User: A phenylalanine sits beside a proline in a surface loop of the target, a KOW domain-containing protein from an Acidobacteriota bacterium. How does this nanobody meet it?

Target: MDDELQEKQQRRKPQVFRLGDTVRVLYGPFGSFTGKIEGINQAKSLVKVKVAIFGRDKPLKLNFRAVEKVSDP

Starting nanobody: QVQLQESGGGLVQPGGSLRLSCAASGSSISDLVIGWYRQDPGKGRELVALIFTDGDTYYAGSVKGRFTISRDNAKNTVYLEMSSLKPEDTAVYYCNAGLITSGYLIESFWGQGTQVTVSS

In silico complex, binder last:
């Protein structure tokens, strides 16, 4: 399962990110938390995301591969 | 590469206090985001506290005001000071370390865990 999940993440097709998009963090001690994109650096493949952690927002810089867009209901 | 070793668990009465330690090797904790998790038998791991590289801290609502996460860079160790302990805090406590980077380190590093038991 861990190898399959890692492989799926590595094989994900490129996503188009826009300011205000909601994304989920895929890795690390705060995996599964979500946030909104506040900035995009295409050259470095980074997004600046305001991630909600326990009711408080944390601005983070994350690689495109470390996040996944979340569809609105 | 990064290795984490927890210590400081034990048996304590309700209302008591414990300090857990997470000693890191293979990397400086100044480069890591470190979280404390806990796990009841048969359940998934629950994040209870986080400390970021800039020193910012976050706590789950169930432990806020009772637990304090901190670090000592000279000892390369992160602490979880627990007070006003309750029976529902009984769990195996794990520390987890990760990097927020360009994707080189996408996997969490876990310690072996330390048991905390709160009982009369």
């Amino acid at each position: 399962m861990d190898d399959e999940l890692q492989e799926k993440q590595q094989r994900r097709k490129p996503q188009v990110f826009r300011l205000g998009d909601t994304v989920r963090v895929l890795y690390g001690p705060f995996g599964s938390f979500t946030g909104k994109i506040e900035g995009i650096n295409q050259a470095k493949s980074l997004v600046k995301v305001k991630v909600a952690i326990f009711g408080r927002d944390k601005p983070l810089k994350l690689n495109f591969r470390a996040v996944e867009k979340v569809s609105d209901p | 590469q990064v290795q984490l070793q927890e210590s400081g668990g034990g048996l304590v009465q309700p209302g008591g206090s414990l300090r857990l330690s997470c000693a890191a090797s293979g990397s400086s904790i100044s480069d890591l985001v470190i979280g404390w998790y806990r796990q009841d038998p048969g359940k998934g791991r629950e994040l209870v506290a986080l400390i970021f590289t800039d020193g910012d801290t976050y706590y789950a609502g169930s432990v806020k005001g009772r637990f304090t996460i901190s670090r000592d860079n000279a000892k390369n160790t992160v602490y979880l000071e627990m007070s006003s302990l309750k029976p529902e805090d009984t769990a195996v406590y794990y520390c987890n370390a990760g990097l927020i980077t360009s994707g080189y380190l996408i996997e969490s590093f876990w310690g072996q865990g330390t048991q905390v038991t709160v009982s009369s």

Advisor: The structures and outcomes here are a model's predictions, plausible but untested by experiment. Numbering is sequential along each chain, without an antibody scheme.

That residue is the target's Phe30, touched by the binder's Val33, Phe52 and Ile100. The binder's framework meets target Pro29, Phe33 and Phe54, while Asp54 and Asp56 in its CDR2 form salt bridges with target Lys58, and Asp56 also with Arg56. Each step is compared with the baseline, the best design so far.

User: What does Y58F+N96A+Y104V do?

Advisor: It gives a predicted gain and becomes the baseline. In CDR2, Phe58 keeps the tyrosine's contacts with target Ile53, Arg56 and Lys58. In CDR3, Ala96 settles against target Pro29, which asparagine only grazed, and Val104 reaches target Leu46 and Lys61, where tyrosine had no lasting partner. Binder Leu105 gains contacts with target Phe30 and Leu62 and a backbone hydrogen bond to Lys61. Closer CDR3 packing may explain the gain, though no single substitution can be credited.

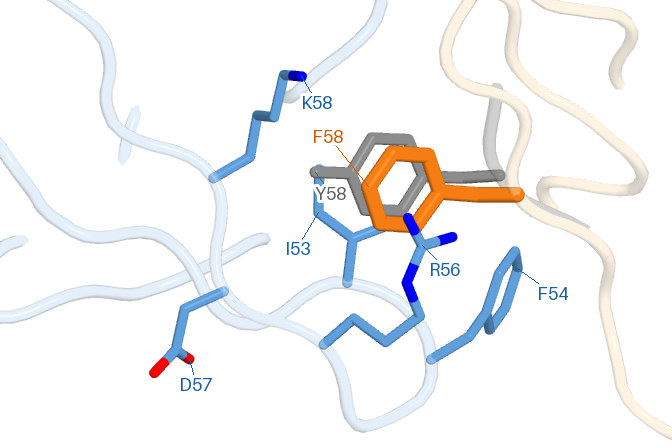
Y58F beside target Ile53, Arg56 and Lys58, with the old side chain gray, the new one orange and the target blue. The close-ups each come from a single predicted structure, whose polar contacts are dashed; the discussion ignores those that don't recur across predictions.

User: And D56R+I106Y+E107V?

Advisor: A large predicted loss, with no reliable binding arrangement. Binder Ile106 and Glu107 only brushed target Tyr27, but Asp56 paired with target Arg56 and Lys58. Putting a positive charge there plausibly turns attraction into repulsion.

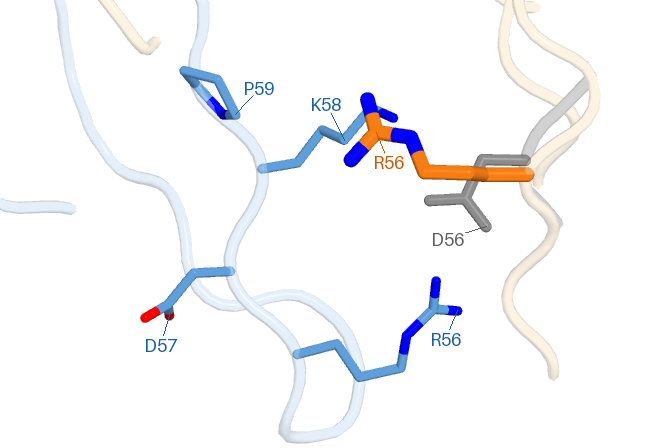
D56R near target Arg56, Asp57 and Lys58.

User: What about E107R alone?

Advisor: The prediction is essentially unchanged, so the baseline stays. Arginine skims target Tyr27 as glutamate did, suggesting that charge matters little at this CDR3 position.

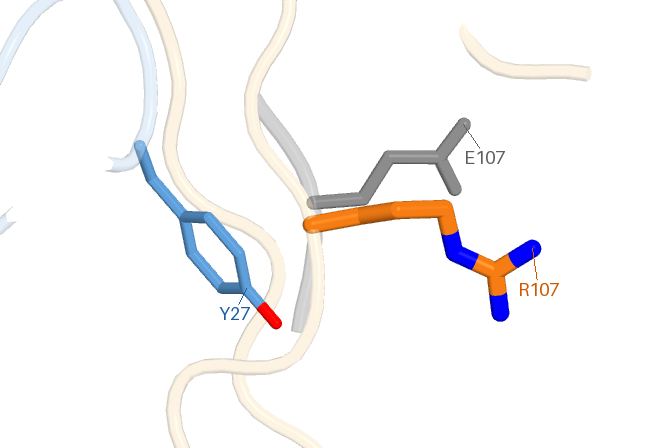
E107R near target Tyr27.

User: How does F52L+V104R+E107D fare?

Advisor: It comes out level and is not kept. Binder Leu52 retains target Lys58 but lets go of Phe30 and Ile53, and Asp107 has no steady partner. Binder Arg104 moves to target Asn63, near the like-charged Arg65. As the pose shifts, the backbone bond from binder Leu105 to target Lys61 gives way to one from binder Gly103 to target Asn63, which may compensate.

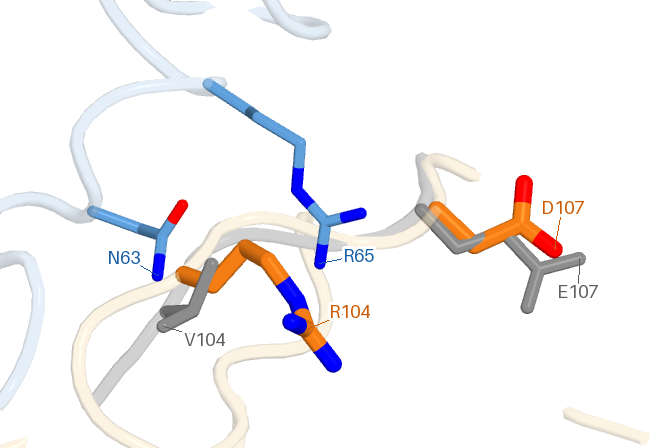
V104R and E107D, with target Asn63 and Arg65.

User: What happens with V33D?

Advisor: No appreciable change is predicted, and valine stays. This CDR1 position touches target Phe30 either way. Aspartate is an unlikely partner for an aromatic ring, and the contacts do not explain its tolerance.

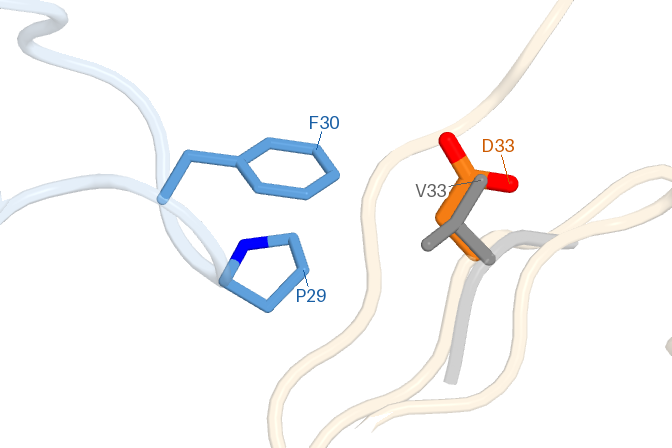
V33D beside target Pro29 and Phe30.

User: And V33D+F58D+V104Y?

Advisor: The result is a large predicted loss, and the model cannot place the binder confidently. V33D was tolerated alone and Tyr104 was in the starting binder, so suspicion falls on F58D. A short, charged side chain probably cannot replace a ring lying across target Ile53, Arg56 and Lys58.

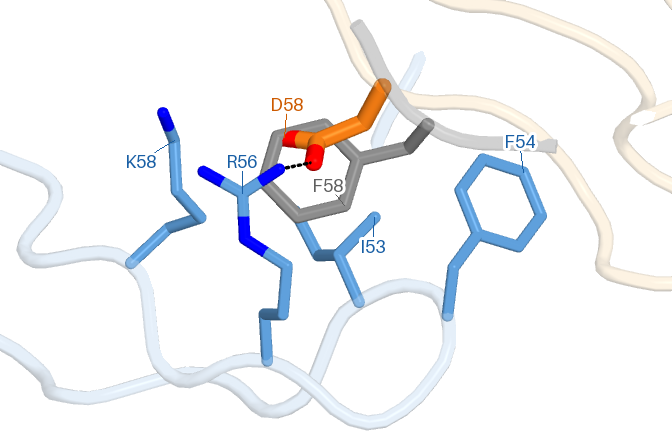
F58D with target Ile53, Phe54, Arg56 and Lys58.

User: What does L50F+D54T+L105Q give?

Advisor: A large predicted loss, with no dependable pose. Binder Leu50 lay against target Phe30 and Ile53, Asp54 paired with target Lys58, and Leu105 touched target Tyr27, Phe30 and Leu62. Added bulk, lost charge or new polarity at these respective positions could each be responsible.

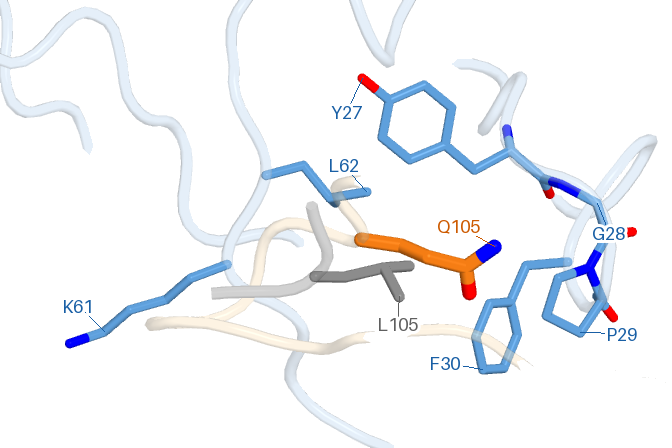
L105Q among target Tyr27, Phe30, Lys61 and Leu62.

User: How about V104L?

Advisor: The prediction holds steady, and the baseline stands. Leucine trades target Leu46 and Lys61 for Asn63, and binder Leu105 loses its backbone bond to target Lys61. CDR3 seems to have more than one workable placement.

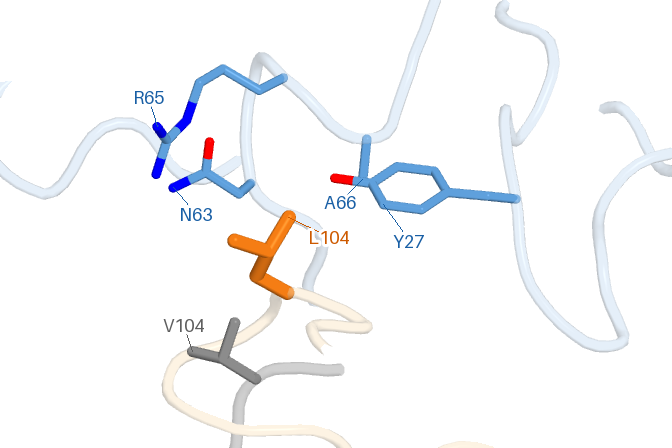
V104L near target Asn63, Arg65 and Ala66.

User: And I34V+F52L+S102R?

Advisor: This is a predicted gain, and all three substitutions enter the baseline. Binder Leu52 keeps target Phe30 and Lys58 while releasing Ile53. Binder positions 34, in CDR1, and 102, in CDR3, have no steady contacts before or after. Elsewhere, binder Asp56 now packs against target Lys58, and Val104 against target Leu62. The benefit may be indirect, and its source is unresolved.

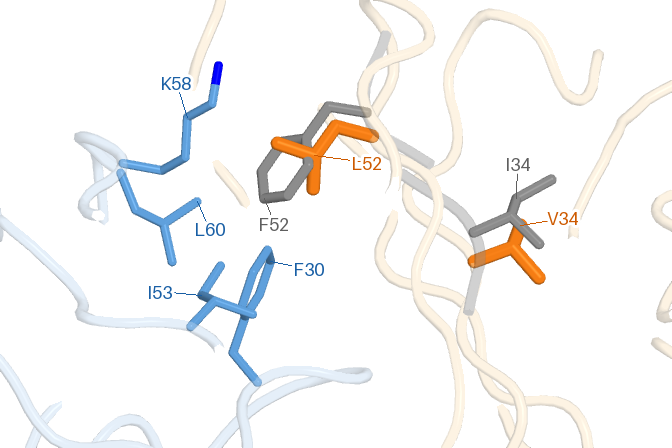
F52L and I34V, with target Phe30, Ile53, Lys58 and Leu60.

User: What comes of V33A+A96N+V104Q?

Advisor: A predicted loss. Binder Ala33 keeps target Phe30 but loses Pro29, Asn96 moves from target Pro29 to Gly28, and Gln104 retains only target Leu46. Binder Leu105's bond to target Lys61 also goes. Thinner nonpolar packing across several positions is a plausible cause.

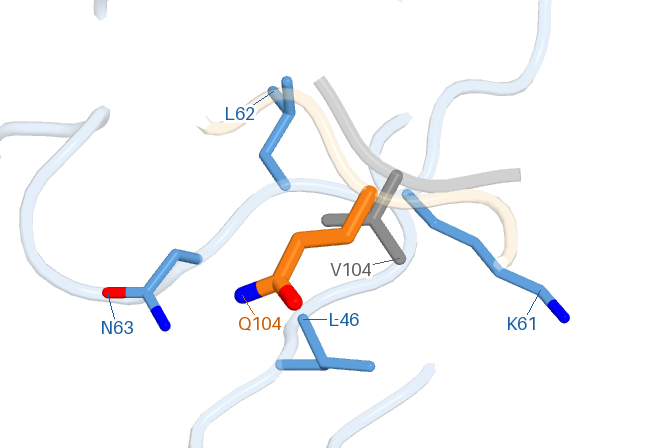
V104Q with target Leu46, Lys61, Leu62 and Asn63.

User: And L52F+A97D+E107D?

Advisor: The predicted loss is large, leaving no trustworthy pose. Earlier baselines carried binder Phe52, and Asp107 appeared in a neutral step. That points tentatively to A97D, which puts a charge where a small CDR3 residue grazed target Pro29.

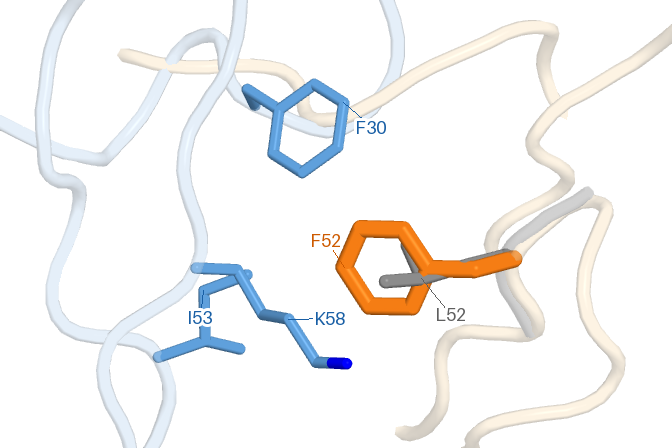
L52F beside target Phe30, Ile53 and Lys58.

User: What about L50P+F58Y+Y59D?

Advisor: These CDR2 substitutions bring a large predicted loss and an uncertain placement. Binder Tyr58 worked in the starting design, and Tyr59 hardly touched target Phe54. Proline is the likeliest culprit, since it replaces a leucine contacting target Pro29, Phe30 and Ile53 and may distort the binder's strand.

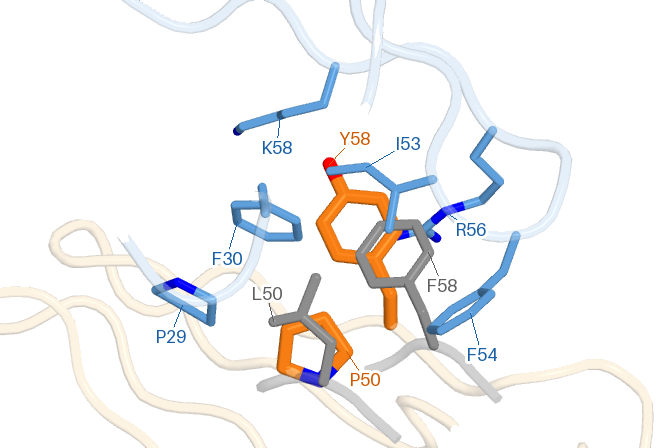
F58Y and L50P, with target Pro29, Phe30, Ile53 and Phe54.

User: How does F58Y+G103D+L105Y turn out?

Advisor: It produces a large predicted loss. Binder Tyr58 trades target Lys58 for Phe54. Binder Asp103 and Tyr105 both form backbone bonds with target Lys61, and Tyr105 also bonds to target Tyr27's backbone. However, Tyr105 gives up leucine's packing with target Tyr27, Phe30 and Leu60, reaching Pro29 instead. The extra hydrogen bonds apparently do not make up for a poorer fit.

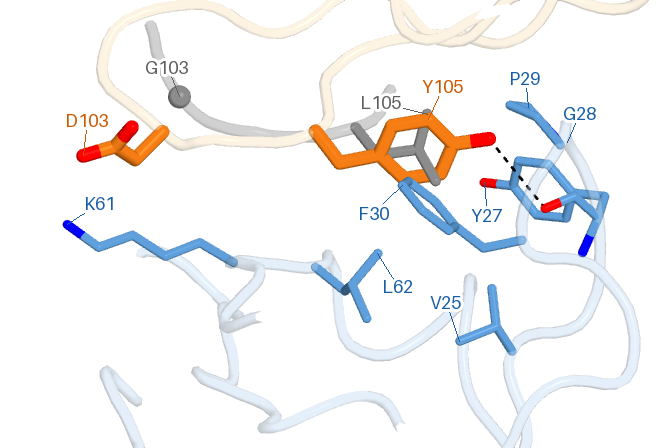
L105Y and G103D, with target Tyr27, Pro29, Phe30, Lys61 and Leu62.

User: What does V33F do?

Advisor: It yields a predicted gain and is carried forward. The binder's new ring keeps target Phe30 and exchanges Pro29 for Leu60. Binder Leu50 moves from target Phe30 to the target's own Phe33, and binder Ile106 gains a backbone hydrogen bond to target Tyr27. The larger side chain probably fills space between loop and strand that valine and aspartate left open.

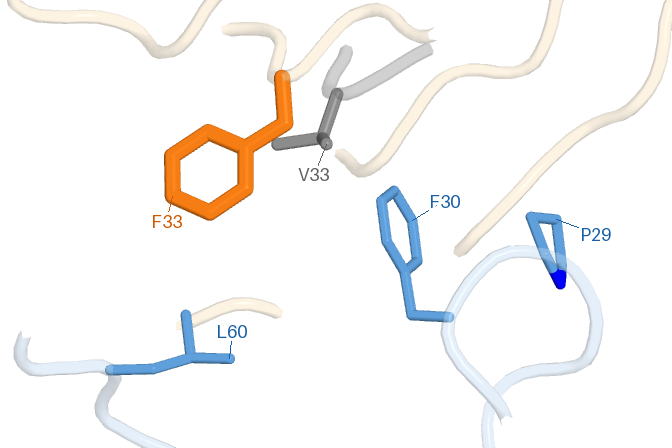
V33F with target Pro29, Phe30 and Leu60.

User: And L105G?

Advisor: This one substitution causes a large predicted loss. Binder Leu105 touched target Tyr27, Leu60 and Leu62 and made backbone bonds to Tyr27 and Lys61. Glycine holds none of these, the pose shifts, and binder Val104 loses its contacts too. The leucine appears to anchor CDR3, and glycine's flexibility may add to the cost.

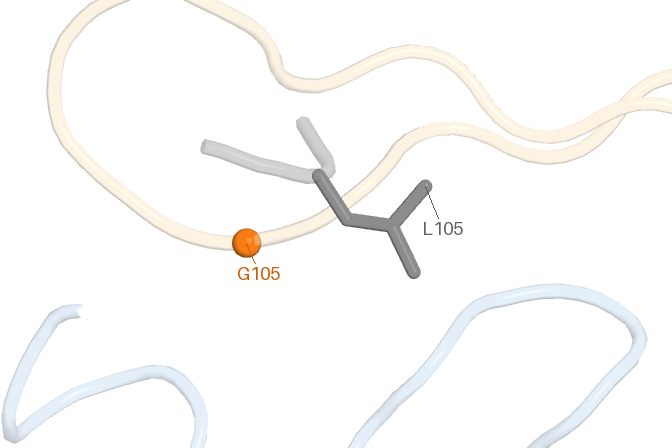
L105G, with no target residue close enough to be drawn.

User: What about Y59Q+G98D+L105Y?

Advisor: A large loss is predicted. Binder Gln59 stays at the fringe of target Phe54, while Asp98 in CDR3 meets target Gly28 and Pro29, where glycine only brushed Phe30. Binder Tyr105 keeps just its packing with target Tyr27, and the pose moves. Both designs with tyrosine here fare badly, suggesting a poor fit, although neither isolates it.

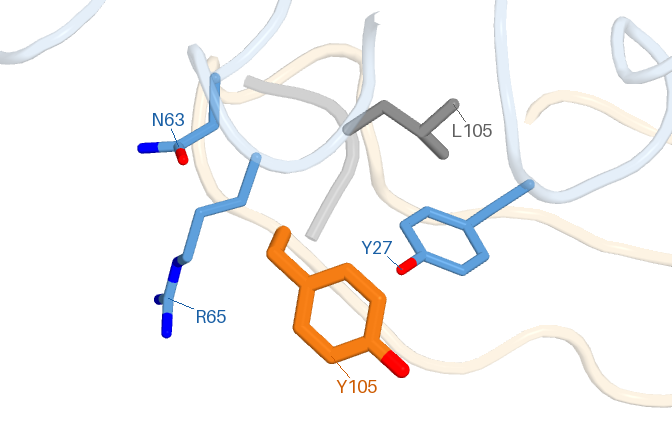
L105Y near target Tyr27, Asn63 and Arg65.

User: Which design is best overall?

Advisor: The one carrying V33F+I34V+F52L+Y58F+N96A+S102R+Y104V, a large predicted gain over the start with a confidently modelled interface.

Final nanobody: QVQLQESGGGLVQPGGSLRLSCAASGSSISDLFVGWYRQDPGKGRELVALILTDGDTFYAGSVKGRFTISRDNAKNTVYLEMSSLKPEDTAVYYCAAGLITRGVLIESFWGQGTQVTVSS

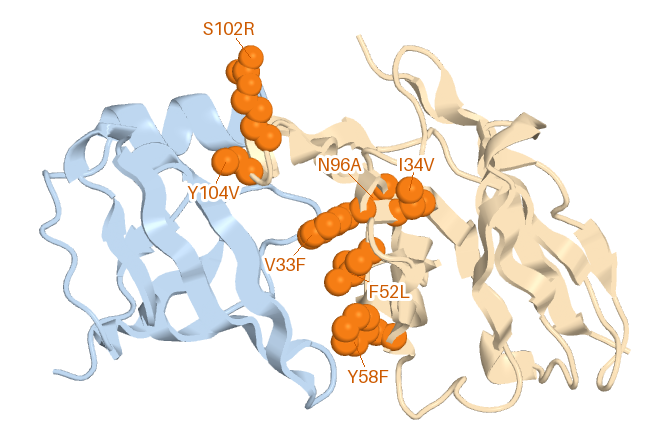
The final complex, with the target pale blue, the binder pale orange and the substituted side chains as orange spheres.

User: What does this target want from a binder?

Advisor: The predictions favor nonpolar packing with acidic residues alongside. The clearest evidence supports binder Leu105 against target Tyr27, Leu60 and Leu62, and binder Phe33 against target Phe30 and Leu60.

Less directly, they favor an aromatic ring at binder position 58 and leucine at 50, both contacting target Ile53, and aspartates at 54 and 56 facing target Lys58 and Arg56. Small nonpolar side chains suit binder positions 96 and 104, though 104 tolerates alternatives, as does 107. The binder's framework residues Tyr37, Leu47, Ala60 and Trp110 complete the cover of target Pro29, Phe33 and Phe54.

The predictions argue most directly against glycine at binder position 105. From combined substitutions, they also caution against tyrosine or glutamine there, proline at 50, a positive charge at 56, and aspartate at 58 or 97.